Q: What surface of the target does this antibody Fv cover?

A: It covers a patch of strands and loops on a VWFD domain-containing protein from Percomorphaceae. All structures and binding effects here are predictions, not experimental findings.

Q: The target sequence is: MNLRRWMLALCFFSVLGKDTCKTYGSGVIQAFTGSAFYVRSNCPFTFARFTHNRVECDITIRRGQNGLLTLIEIIINKVKTVVQNGTVLVEKKRVSLPYDHTYQHIYPYGIYTRLRSSLLPLSVTWHTVAGGLDSFWVRT

The starting Fv is: VH: QVQLVQSGAEVKKPGASVKVSCKAFGYTFTDYGIHWVRQAPGQGLEWVGWIFPTLGVTRYAQKFQGRVTMTRDTSISTAYMELSRLRSDDTAVYYCARFEPHGVPYLDSWGQGTMVTVSS VL: DIQMTQSPSSVSASVGDRVTIACQASQWISSYLNWYQQRPGKAPQLLIYKASNLASGVPSRFSGSGSGTDFTLTINSLQPEDFATYYCQQSYFMRHTFGGGTKLEIK

Computed backbone of the complex, before any changes:
Amino acid sequence: MNLRRWMLALCFFSVLGKDTCKTYGSGVIQAFTGSAFYVRSNCPFTFARFTHNRVECDITIRRGQNGLLTLIEIIINKVKTVVQNGTVLVEKKRVSLPYDHTYQHIYPYGIYTRLRSSLLPLSVTWHTVAGGLDSFWVRT
Amino acid sequence: QVQLVQSGAEVKKPGASVKVSCKAFGYTFTDYGIHWVRQAPGQGLEWVGWIFPTLGVTRYAQKFQGRVTMTRDTSISTAYMELSRLRSDDTAVYYCARFEPHGVPYLDSWGQGTMVTVSS
Amino acid sequence: DIQMTQSPSSVSASVGDRVTIACQASQWISSYLNWYQQRPGKAPQLLIYKASNLASGVPSRFSGSGSGTDFTLTINSLQPEDFATYYCQQSYFMRHTFGGGTKLEIK
């Protein structure tokens, strides 16, 4: 059991409150409740996990030693999107943007990249820099 | 028993609009999506679009973008498709069909079809 | 929109024959491929979902296979009621496109 995944799950419980849950390269996590805390581990963490209207969502992040995110995994309705190494994979296949999967639309959004769900009132936004991701947030 | 019942046949002139209804029975309407699929006489199936009733999220085939609007009324478990600026090549049977949004979507129940005839 | 190409466009066959219908996607769609049967004058009906799963009530003489871009529908030992038009459909991308259809006729 990964204790740190449970600590980061705070974001999942504010699902329908239209809150934003964010993290930055500093390692500080701002929970939907407004609380802030710091995570130093390089292990994968659950950032958000919930079910809405029988649609499951699980978002996992991993921070590298440079303080940037090295991995985001987004599972919505059992379809996995992986953001890693400057690429986007959907169901293990590298995709080019914009990408129109039935459950997920992934597109450039200024300097950011955004994923929107067809099934959940949810967006996920991140910014890619050399060496990882320096920002990431989930909005409902 | 799952059943989709569509509104009756329509005869329209070019330039008019048509609104076809699809009333759902025997299941929780907001748990499933609704496709609209048309078939011109002697031709194959052509996807028009889909709506997921809970959020009202829609997707349309590119050729219908700007001319089609899909809506729903969850209080009466009814989906609607409105097609505007009708042309003679819009003459077709229009089907609604239910799809499960979990796993691989597939159309497990179809309405009886609504014939829309556009003639000058 | 993703293109779904069915072949052949029509097949003439006799009762008892084995028939194979192909469907090809222009892009990788995993196993998000469904097959529908349409008898003349009737609405389509689900035949196979997720490439290979038979819908409820569909006889075991029907089978589906494939993943990625290439899919097949096979009908073993054709029966008189199998003479219909068959459509593939992808549901991987948001725009759930159909193939052009394959008409199966009595020889």

How are residues named?

A: Numbering is sequential along each chain, not by an antibody scheme. Binder residues carry VH or VL; the others are the target's. Each round is compared with the parent sequence, the best design so far.

Q: What do VL S30R and VL Y92V do?

A: The pair ranks far lower. In the parent sequence, VL S30 grazes E91, while VL Y92 in CDR-L3 lies against Y99 and H101 and hydrogen-bonds to Y99 and T102. The variant has no reliable pose, so contacts cannot explain the drop.

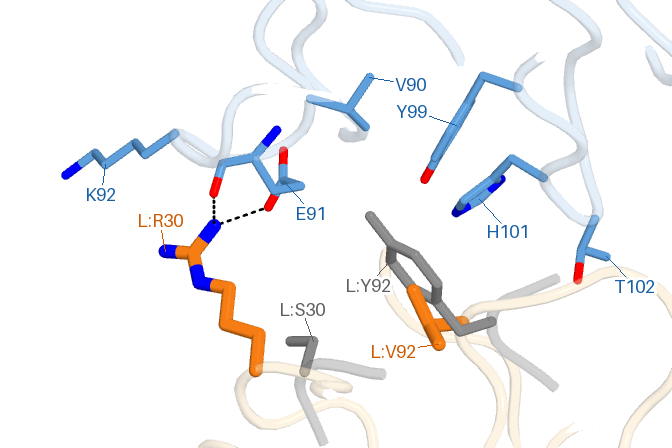
VL Y92V and VL S30R near E91, Y99 and H101, with old side chains gray, new ones orange and target residues blue. Dashes in these pictures mark polar contacts in a single prediction; only those that persist from model to model count as bonds in the text.

Q: And VL Y92E with VL F93H?

A: The ranking is about level. VL E92 keeps the hydrogen bonds and H101 packing, while VL H93 rests on D100 instead of Y99. Both retain backbone bonds to T102, suggesting that aromatic packing on Y99 is dispensable. The parent sequence stays.

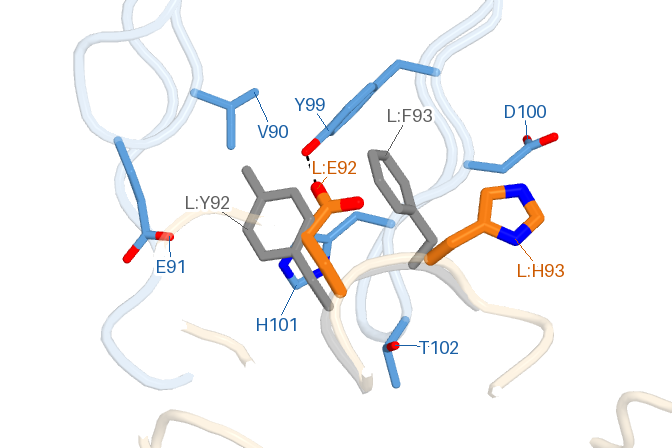
VL Y92E and VL F93H beside Y99, D100, H101 and T102.

Q: What about VH P101E, in CDR-H3?

A: It is predicted to bind worse. The proline's backbone hydrogen-bonds to N77 and Y103, but the glutamate variant cannot be placed with confidence. A charge may be unwelcome here, though that is only an inference.

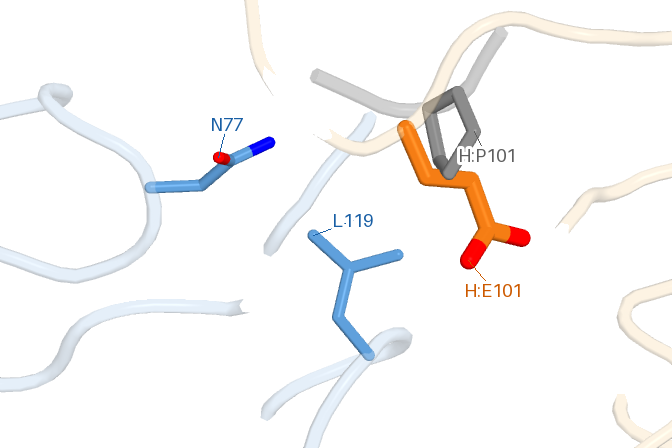
VH P101E near N77 and L119.

Q: And VH P101I?

A: This ranks higher and becomes the parent sequence. The backbone bonds to N77 and Y103 persist, and VH V57 gains contact with S118. A hydrophobic side chain may suit the neighbourhood of L119, although the residue's own contacts are unchanged.

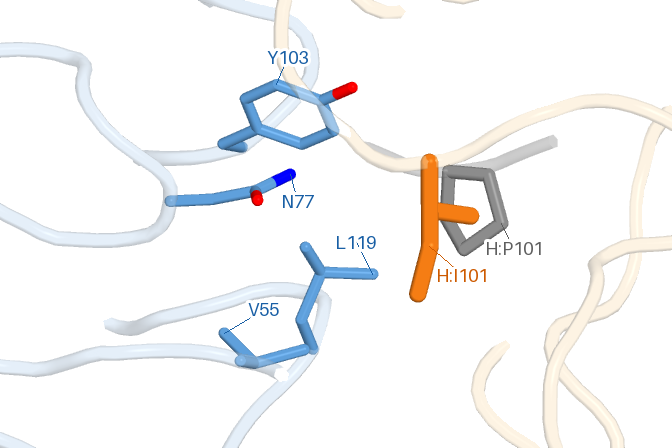
VH P101I among V55, N77, Y103 and L119.

Q: How do VH T30N and VL S91Y fare?

A: The variant is expected to be a much weaker binder. Beforehand, VH T30 just brushes N53 and the VL S91 backbone bonds to T102; afterwards, no dependable pose emerges. Tyrosine might crowd T102, but this round cannot separate the substitutions.

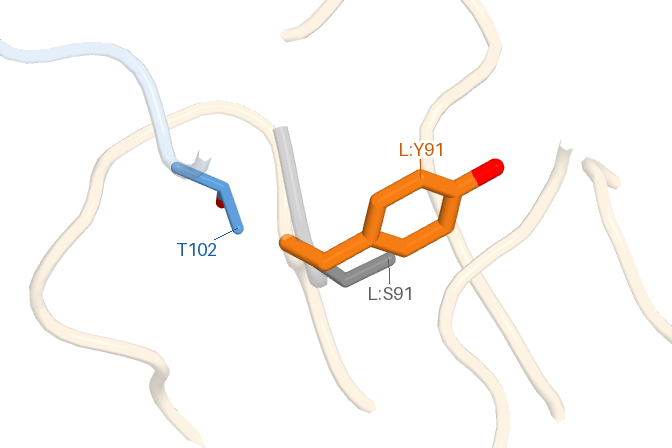
VL S91Y next to T102.

Q: What comes of VL W28Y with VL M94G?

A: Predicted binding hardly changes, and neither is kept. VL Y28 lies against K93 as the tryptophan does. VL G94 gives up methionine's packing on D100, H101, T102 and H105 but keeps the backbone bond to D100, so that bulk seems unnecessary.

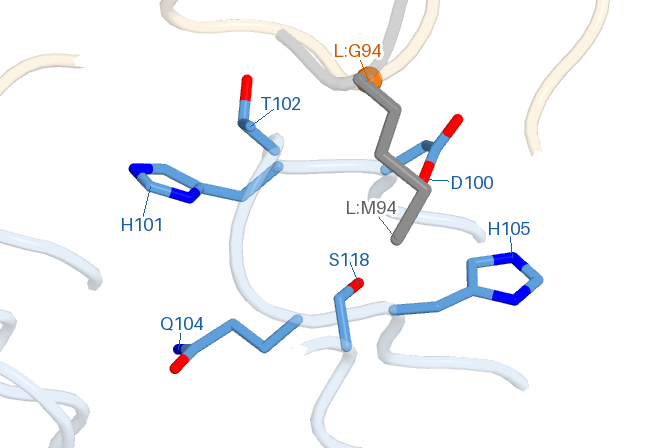
VL M94G near D100, H101, T102 and H105.

Q: And VL M94S alone?

A: It is predicted to bind better and is carried forward. Serine also sheds the packing and keeps the backbone bond, but its hydroxyl adds a hydrogen bond to D100. VH F52 gains contact with Y103 and S118 too. A small polar donor plausibly suits the acidic D100.

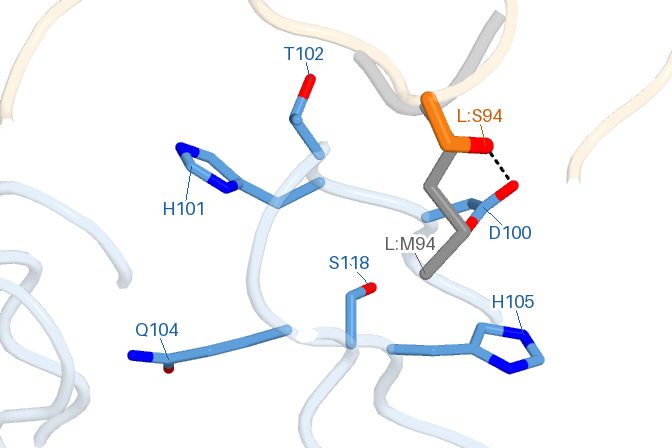
VL M94S with D100, H101, T102 and S118.

Q: What does VL Y32L do in CDR-L1?

A: It ranks much lower. Tyrosine rests against H101, which leucine scarcely reaches. A new salt bridge from VL R95 to D100 and a backbone bond from VL Y92 to H101 do not compensate, suggesting that tyrosine's reach or flat ring matters.

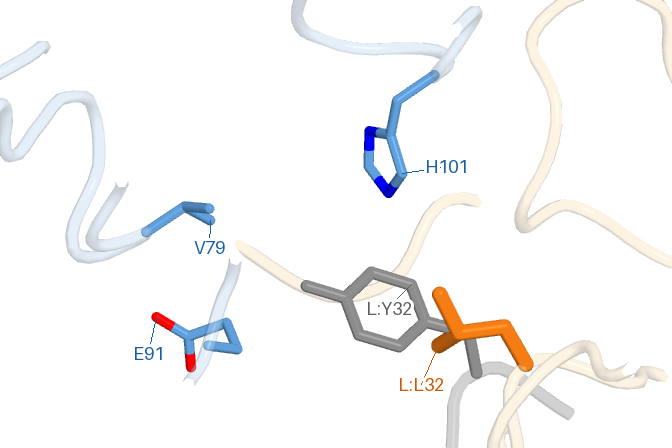
VL Y32L near V79, E91 and H101.

Q: How about VL S94Y?

A: Predicted binding is far worse. Tyrosine presses against D100 and keeps the backbone bond, but serine's side-chain bond disappears. So do the VH R59 salt bridge to D100 and the VH F52 contacts with Y103 and S118. The large ring probably disturbs its neighbours.

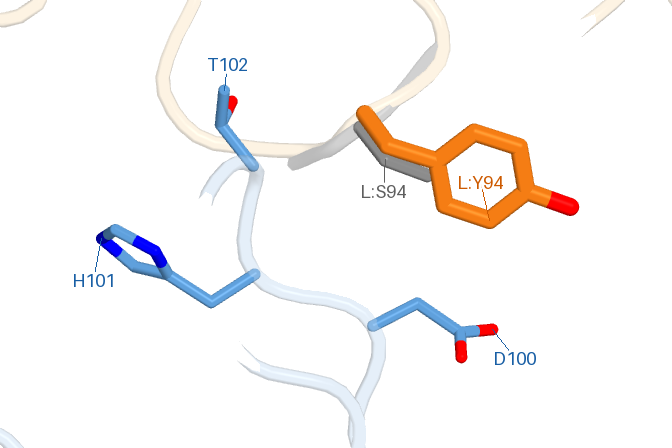
VL S94Y beside D100, H101 and T102.

Q: And VH T30N by itself?

A: It ranks about the same and is not retained. In this parent sequence, the VH T30 backbone in CDR-H1 bonds to N53, whereas asparagine makes no lasting contact. That tolerance points to VL S91Y as the likely cause of the earlier drop, although the parent sequence has since changed.

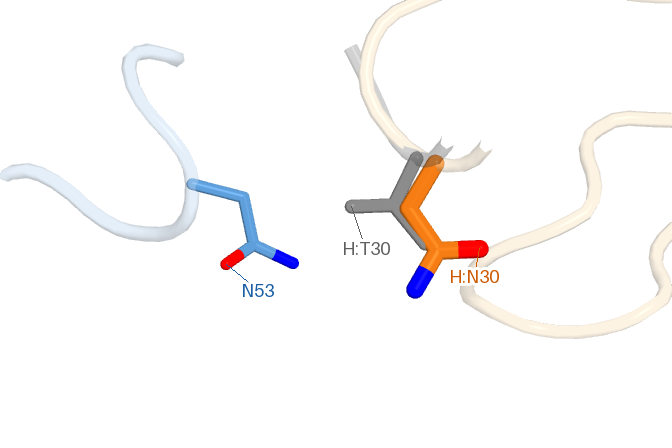
VH T30N next to N53.

Q: What happens with VH F52I and VL Y92L?

A: The result is expected to be a stronger binder, and both enter the parent sequence. VH I52, in CDR-H2, keeps L119 but releases Y103 and S118. VL L92 lets go of Y99 while holding H101 and the backbone bonds to T102.

Elsewhere, the VH E100 backbone gains a bond to Y103 and VH P105 meets T102, while VH H102 loses its bond to R54 and VL Y32 leaves H101. Smaller hydrophobic side chains may let the loops settle differently, but neither substitution can take the credit alone.

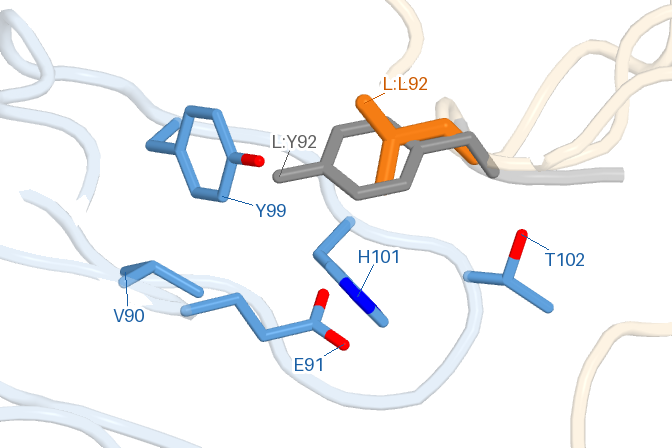
VL Y92L near Y99, H101 and T102.

Q: What about VH E100W with VL W28D?

A: The ranking is essentially unchanged, so the parent sequence stands. VH W100 keeps the bond to Y103, which uses only its backbone. VL D28 still touches K93 and adds a salt bridge, so charge pairing may stand in for the ring's broad surface.

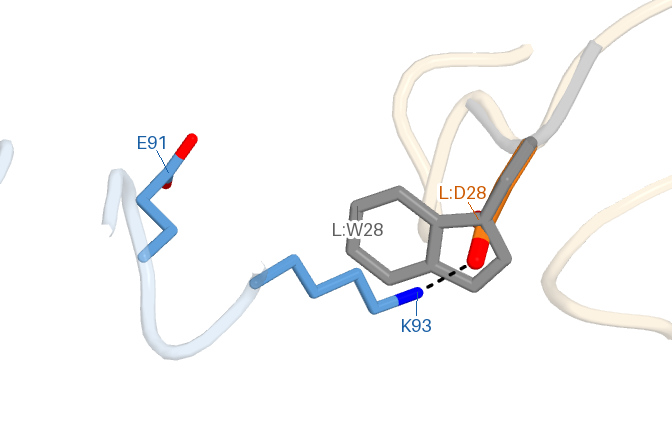
VL W28D beside E91 and K93.

Q: And VL L92G?

A: It is predicted to bind far worse. The backbone bonds to T102 survive, but the H101 packing goes, as does the VH E100 bond to Y103. Tyrosine, glutamate and leucine all reach H101 from here, so that contact seems important; glycine may also loosen the loop.

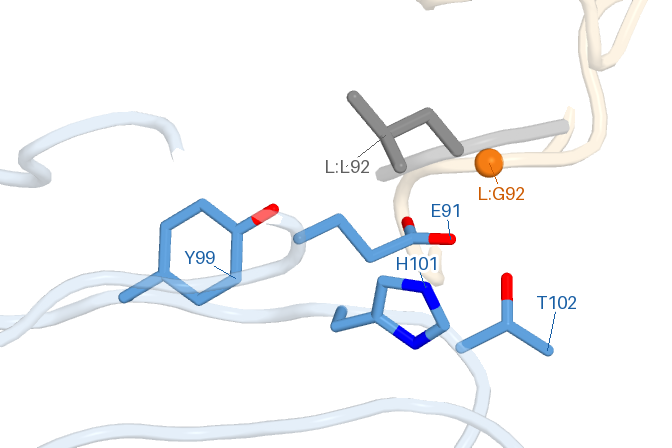
VL L92G with Y99, H101 and T102.

Q: How do VH L55N and VL S94T do?

A: Together they rank far lower. VH N55 trades leucine's packing on L119, L120 and P121 for a bond to the S118 backbone. VL T94 adds bonds to the D100 and H101 backbones, yet the VH R59 salt bridge is lost. Uncovering the hydrophobic patch or crowding D100 could each be responsible.

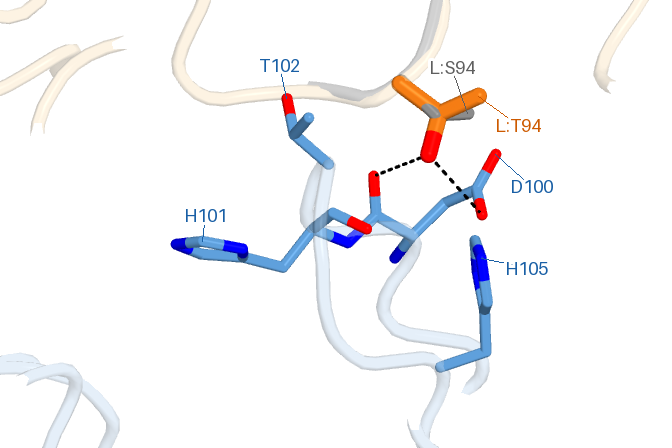
VL S94T near D100, H101, T102 and H105.

Q: And VH P105F with VL F93Y?

A: A much weaker binder is expected. VH F105 keeps proline's contacts with T102 and Y103 and reaches L119, but VH I52 loses L119, and VH E100 and VH I101 lose their backbone bonds to Y103. VL Y93 keeps its T102 bond but leaves Y99. Added bulk may displace CDR-H3, though neither substitution is isolated.

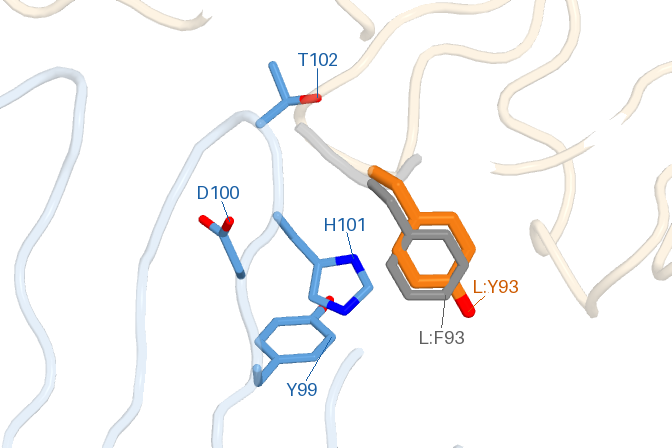
VL F93Y beside Y99, D100, H101 and T102.

Q: Which design ranks highest overall?

A: The one carrying VH F52I, VH P101I, VL Y92L and VL M94S. It ranks far higher than the start, and its interface is confidently predicted.

Its sequence is: VH: QVQLVQSGAEVKKPGASVKVSCKAFGYTFTDYGIHWVRQAPGQGLEWVGWIIPTLGVTRYAQKFQGRVTMTRDTSISTAYMELSRLRSDDTAVYYCARFEIHGVPYLDSWGQGTMVTVSS VL: DIQMTQSPSSVSASVGDRVTIACQASQWISSYLNWYQQRPGKAPQLLIYKASNLASGVPSRFSGSGSGTDFTLTINSLQPEDFATYYCQQSLFSRHTFGGGTKLEIK

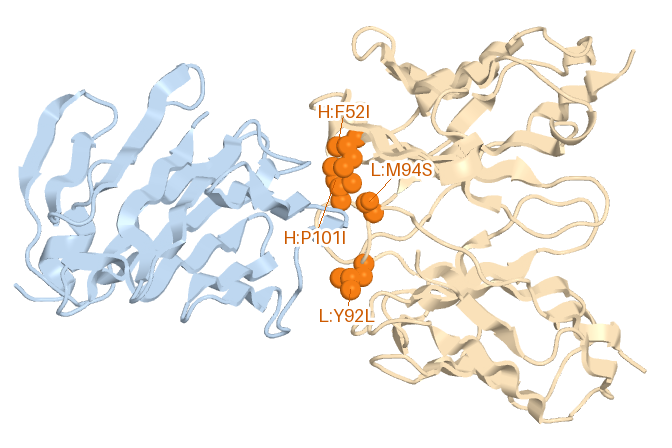
The whole final complex, with the target pale blue, the binder pale orange and side chains that differ from the start as orange spheres.

Q: What does this target want from a binder?

A: The predictions favor a core of backbone hydrogen bonds: VL positions 91 to 94 against D100 and T102, and CDR-H3 against Y103 and N77. Around it, they favor a small donor, serine, at VL 94, a side chain that reaches H101 at VL 92, and tyrosine at VL 32, which bonds to E91 in the final model.

Aliphatic residues at VH 52, 55 and 101 cover the hydrophobic patch around L119. VH R59 and VH D31 pair with the opposite charges of D100 and R54, while VL 28 and VH 30 appear tolerant.

The predictions disfavor glutamate at VH 101, leucine at VL 32, glycine at VL 92 and tyrosine at VL 94. With less certainty, because the substitutions come in pairs, they also argue against large rings at VL 91 or VH 105 and a polar residue at VH 55.